The surface covered by this nanobody lies on a bacterial DUF86 domain-containing protein. It is mostly helical, with a stretch of leucine, isoleucine and valine side chains accompanied by lysines and aspartates. Nothing here was measured: every structure and outcome is a computed prediction.

Target sequence: MAVRSLIPPLSDIIEAIERIRAELRDVSIDEFAADWRRRWLVERGVEIVSEASRRLTDELKARHPEIPWQKVAGIGNVLRHDYESIAAPIMWKLAQADLPILERVCREELKAEEKSERRD

Starting nanobody: EVQLLESGGGEVQPGGSLRLSCAASGFTFSRNYVSWYRQAPGKQREWVSTIDPKGFTYYAESVKGRFTISRDNAKNTLYLQMSSLRAEDTAVYYCARVGPFDIPDPNSYYPDVWGQGTLVTVKP

Numbering runs sequentially along each chain and follows no antibody scheme. The binder's third hypervariable loop, CDR3, made most of the starting contacts. Each mutant was compared with its parent, the best design up to that point, and all changes were in the binder.

The first mutant was F101H. In CDR3, F101 lay among target residues P68, V72, I75, L94, D98, L99 and L102, with a backbone hydrogen bond to D98. Carrying F101H, the binder formed a weaker predicted interaction than the parent and had no reliable placement on the target. Histidine is smaller and more polar than phenylalanine, and probably suited this largely hydrophobic pocket poorly.

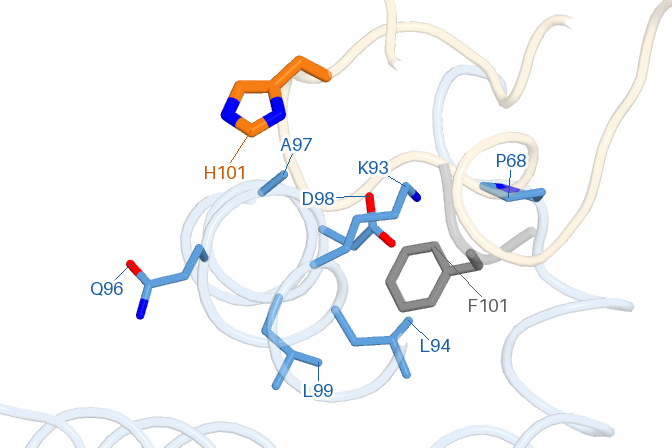
F101H, with the old side chain in gray, the new in orange, and target residues including P68, L94 and D98 in blue. In every panel, a dashed line is a polar contact in that particular model; only those that persist from model to model count as bonds in the text.

G99H/F101H combined that change with one at G99, which made a backbone hydrogen bond to target K93. The predicted outcome for engagement of the target was a loss. The bound arrangement was again uncertain, and since F101H was unfavorable alone, the effect of replacing the glycine could not be separated.

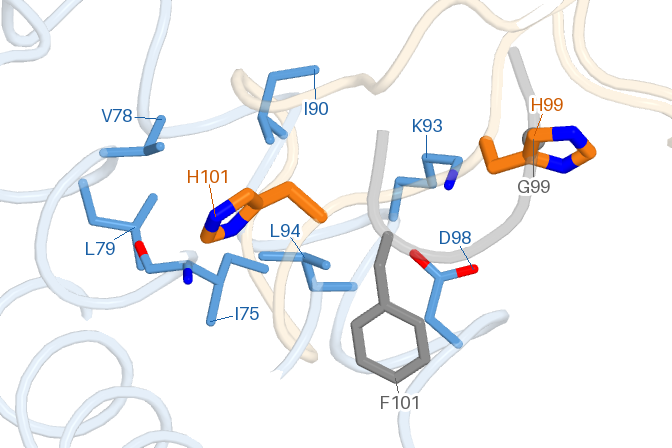
G99H/F101H, with target residues including I75, I90, K93 and L94.

P100W/D105W placed two tryptophans in CDR3, where P100 had touched target P68 and D105 had touched target V78. With both present, the binder's modelled hold loosened. No dependable complex emerged. Either large ring may have been hard to accommodate, and removing proline may have relaxed the loop.

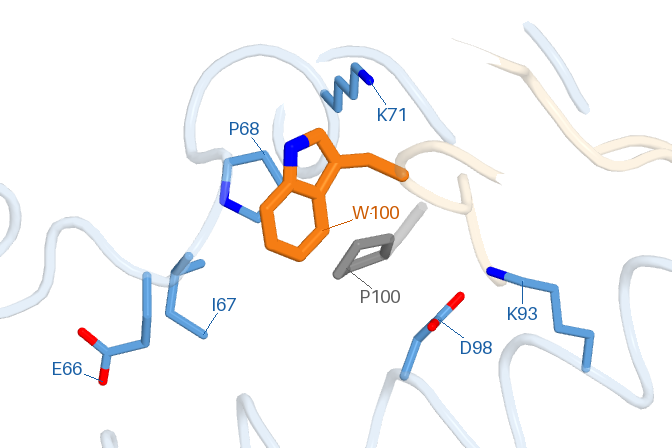
P100W, with target residues including E66, P68 and K71.

In D102W/S108Y, the aspartate being replaced had formed a salt bridge with target K71, while the serine had only grazed target V78. Bearing these changes, the binder was predicted to bind less strongly, and its position was unresolved. Losing the charge pair was a plausible cause, though neither change was tested alone.

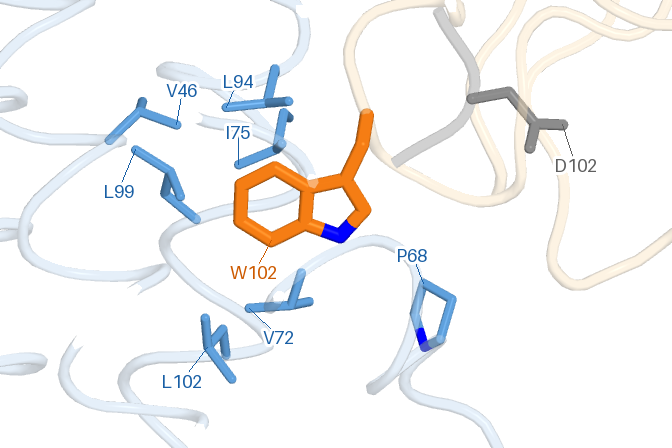
D102W, with target residues including P68, V72 and I75.

Y58F removed a hydroxyl in CDR2, from a ring that rested against target I29 and P89. The computed interaction roughly matched that of the parent, which was retained. F58 kept both contacts, although the binder's framework residue W47 left target I86. The ring apparently did the work here, with little help from the hydroxyl.

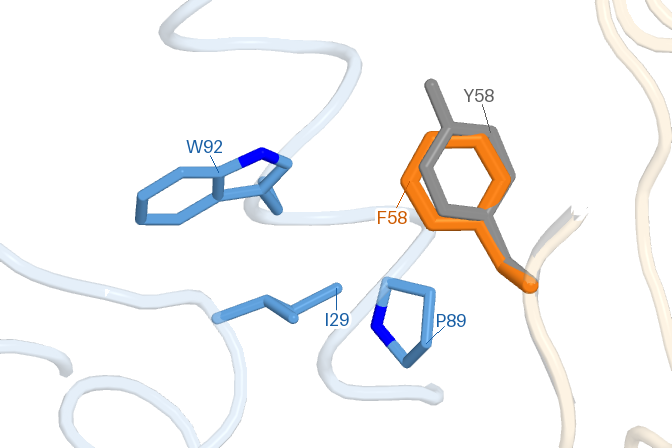
Y58F beside target I29, P89 and W92.

D105E lengthened the acidic side chain lying against target V78. The predicted outcome was essentially no change, and the mutant was set aside. E105 touched target I86 instead, while binder W47 lost its contact there, suggesting an exchange of contacts with little net value.

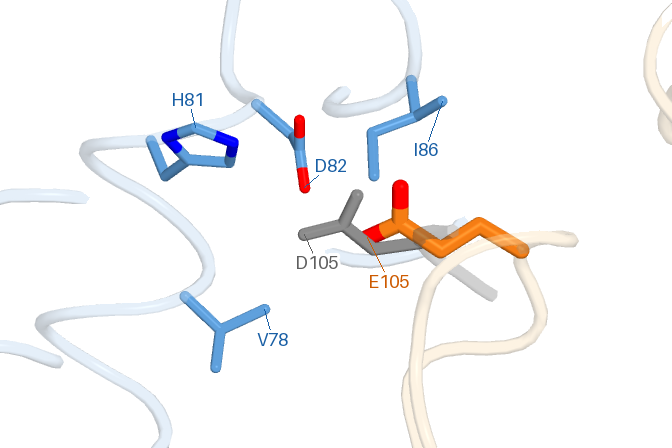
D105E with target V78, H81, D82 and I86.

F101S replaced the ring lodged between target residues such as V72, L94 and L99. With serine present, the binder's hold was expected to loosen, and no trustworthy placement was found. Together with the histidine result, this suggested that the pocket needed a large nonpolar occupant.

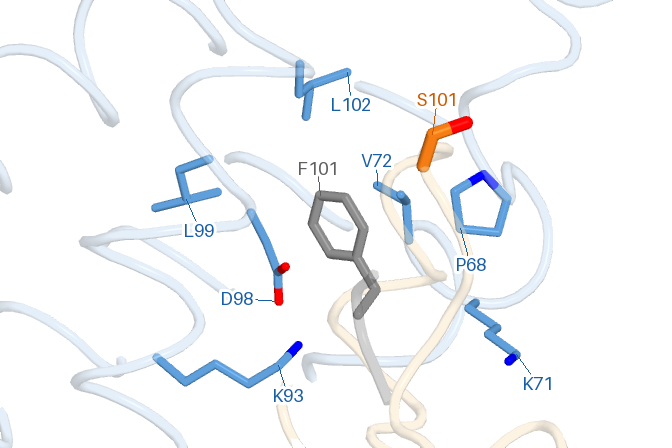
F101S, with target residues including V72, D98, L99 and L102.

Y33K altered the CDR1 tyrosine that leaned on target K93. Bearing this change, the binder bound less strongly in the prediction and lacked a well-defined position. An aromatic ring can lie along a lysine's hydrocarbon stem, so a second lysine probably sacrificed that packing while bringing like charges together.

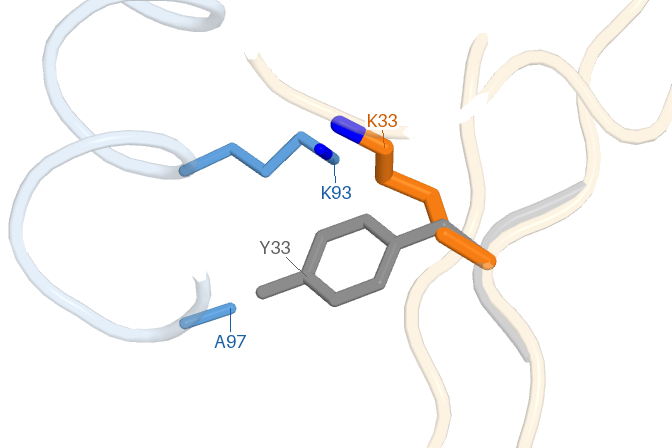
Y33K near target K93 and A97.

P106S changed a CDR3 proline that had no consistent contact with the target. Carrying it, the binder formed a much stronger predicted interaction, and this mutant became the parent. S106 itself only brushed target V78, but contacts moved elsewhere. Binder F56 gained target P89, binder Y58 traded target I29 for I90, and binder D102 added a backbone hydrogen bond to target K93. The binder's W47 and P100 left target I86 and P68, respectively. Proline restricts backbone angles, so its removal probably let the loop settle differently. A residue can shape an interface that it hardly touches.

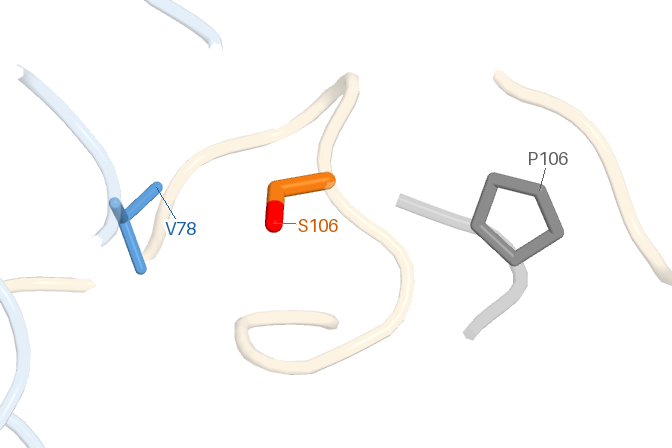
P106S with target V78.

On this new parent, V98I enlarged a CDR3 side chain that met target K93. The computed outcome for engagement was a loss. I98 still met K93, but binder F56 lost target I29 and P89, and binder Y58 slid from target I90 back to I29. The extra carbon may have nudged CDR2 out of position.

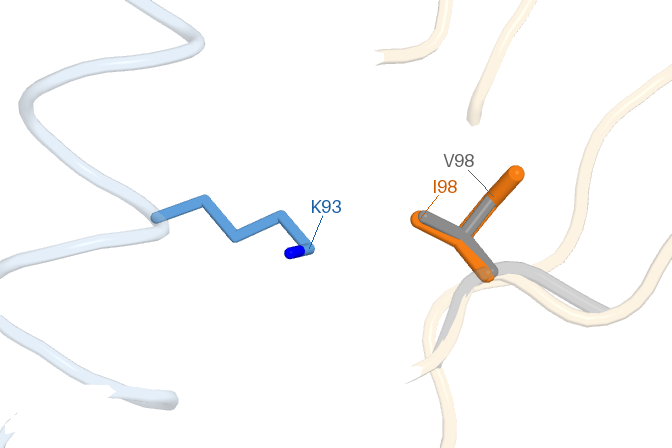
V98I beside target K93.

F56K/Y109H changed two aromatic residues. F56 in CDR2 had covered target I29 and P89, while Y109 in CDR3 had lain against target K71, G74, I75 and V78, hydrogen bonding to the backbone of the first three. With both changes present, the modelled hold loosened greatly. K56 kept only I29, and H109 made no lasting contact. Among other shifts, binder D102 lost its backbone bond to target K93. Histidine was probably too short to reach the backbone as tyrosine had, although the blame could not be divided between the changes.

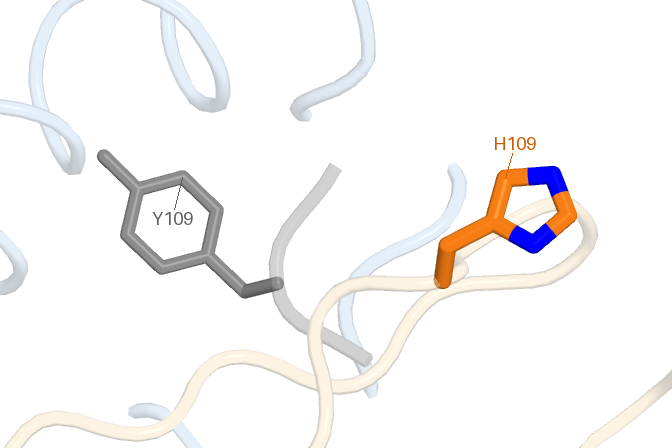
Y109H, with no target residue close enough to be drawn.

V98I/N107Y paired the enlargement beside target K93 with a change at CDR3 residue N107, which had no stable target partner. Bearing the pair, the binder was predicted to bind less strongly. It shifted on the surface, with I98 touching target I90 and K93, and Y107 reaching target D82. Binder W47 gained target A87 and P89, but binder F56 again lost target I29 and P89. The added contacts apparently did not repay the displacement.

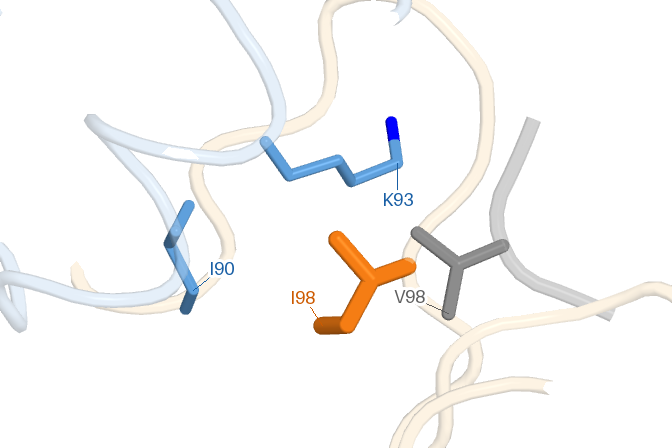
V98I in the double mutant, with target I90 and K93.

N107Y was then made alone, at the same noncontacting asparagine. Carrying it, the binder formed a far weaker computed interaction than the parent. Y107 found no steady partner, binder F56 lost target I29, and binder I103 lost target V78 and I86. An indirect effect on loop shape was possible, but the contacts did not explain why this change cost more alone than with V98I.

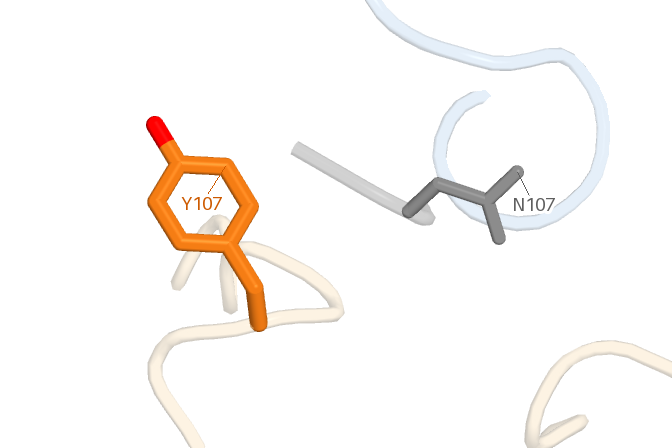
N107Y, with no target residue near enough to be shown.

F56Y/D105S added a hydroxyl to the ring over target I29 and P89, and removed the aspartate that in this parent rested on target I86. The predicted outcome was a large improvement, and both changes were carried forward with P106S. Y56 kept the same partners, while S105 only skimmed target D82. Binder W47 and Y58 now met target I86, as binder I103 left it and Y58 left target I90. A small neutral residue at 105 may have made room around I86, but the new hydroxyl could also have contributed, and neither change was isolated.

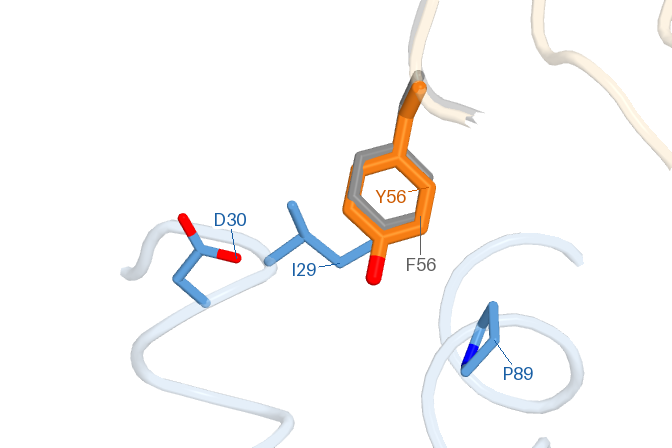
F56Y beside target I29, D30 and P89.

P100Y/P104L replaced two CDR3 prolines, which touched target I101 and I90, respectively. With these changes present, the binder's expected hold loosened sharply, and no credible bound arrangement remained. Unlike the proline at 106, one or both of these may have held the loop in a useful shape.

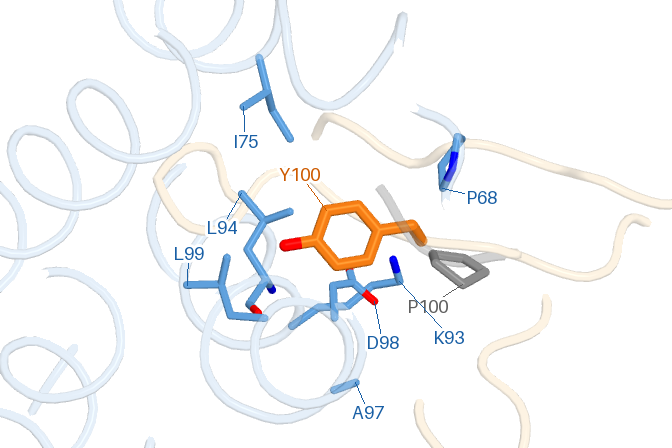
P100Y, with target residues including P68, K93, A97 and D98.

S105L put a larger, hydrophobic side chain where serine had lightly touched target D82. Bearing it, the binder was predicted to bind much less strongly. L105 settled on target I86, which binder W47 and Y58 both lost, and binder I103 came off target V78. Aspartate and glutamate at 105 had also coincided with W47 being off I86 whenever they reached it. In this parent, leucine probably crowded a patch that its neighbors covered better.

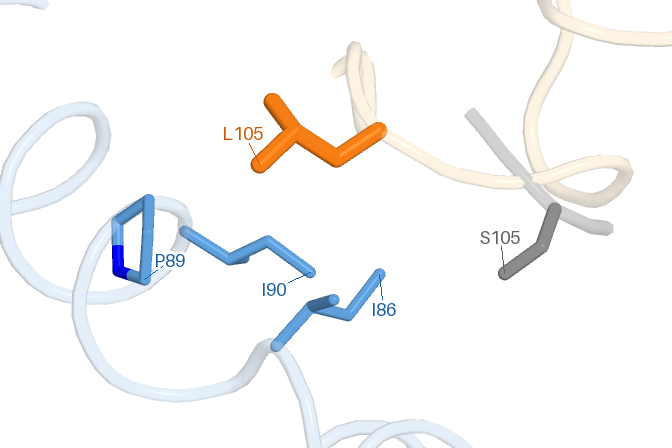
S105L with target I86, P89 and I90.

Y33G/P104L removed the ring against target K93 and the proline against target I90. Carrying both changes, the binder formed a far weaker modelled interaction and could not be placed with confidence. Lost packing and looser loops were both plausible causes. P104L had now appeared in two unfavorable pairs, but never by itself.

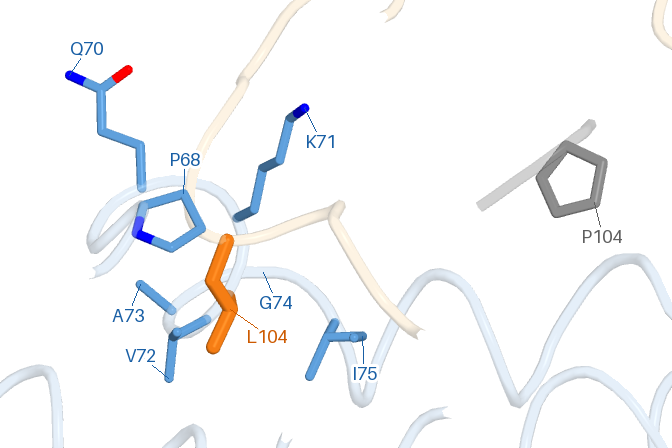
P104L, with target residues including K71, G74 and I75.

Y33F kept the ring beside target K93 and removed only its hydroxyl. The predicted outcome for engagement was a large loss. F33 touched target I90 as well as K93, and binder I103 and S105 gained, respectively, packing with target I86 and a hydrogen bond to the backbone of target S85. However, binder W47 and Y58 left I86, and binder F101 lost target L94. The hydroxyl may have helped to seat the binder, though it had no identified hydrogen bond to the target that would explain so large an effect.

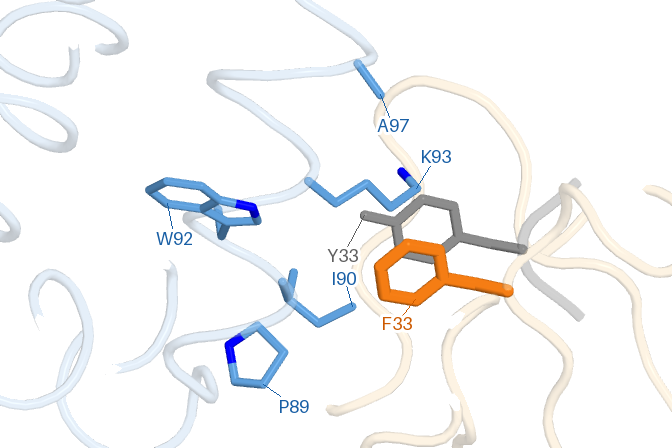
Y33F, with target residues including I90, W92 and K93.

The best design overall was F56Y/D105S/P106S. It had a confidently modelled interface and was predicted to bind far better than the starting nanobody.

Final sequence: EVQLLESGGGEVQPGGSLRLSCAASGFTFSRNYVSWYRQAPGKQREWVSTIDPKGYTYYAESVKGRFTISRDNAKNTLYLQMSSLRAEDTAVYYCARVGPFDIPSSNSYYPDVWGQGTLVTVKP

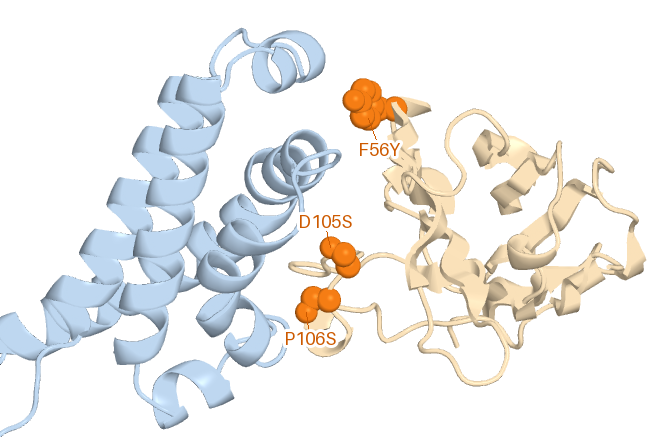
The final complex, with the target in pale blue, the binder in pale orange and the side chains of F56Y/D105S/P106S as orange spheres.

Against this target, the predictions favor a large nonpolar ring at binder position 101, in the pocket around target V72, L94 and L99. The favored CDR3 also has an acidic D102 facing target K71, a hydrophobic I103 on target I75, V78 and I90, and a tyrosine at 109 bonding to the target's helical backbone. Beside target K93, the predictions prefer tyrosine at binder position 33 and a compact valine at 98, while the binder's aromatic W47, Y56 and Y58 cover the patch formed by target I29, I86 and P89. They favor small serines at binder positions 105 and 106 and, on evidence from paired changes only, keeping P100 and P104. They disfavor polar replacements at 101, lysine or phenylalanine at 33, leucine at 105, and added bulk at 98 or 107, even where the larger residue makes a new contact.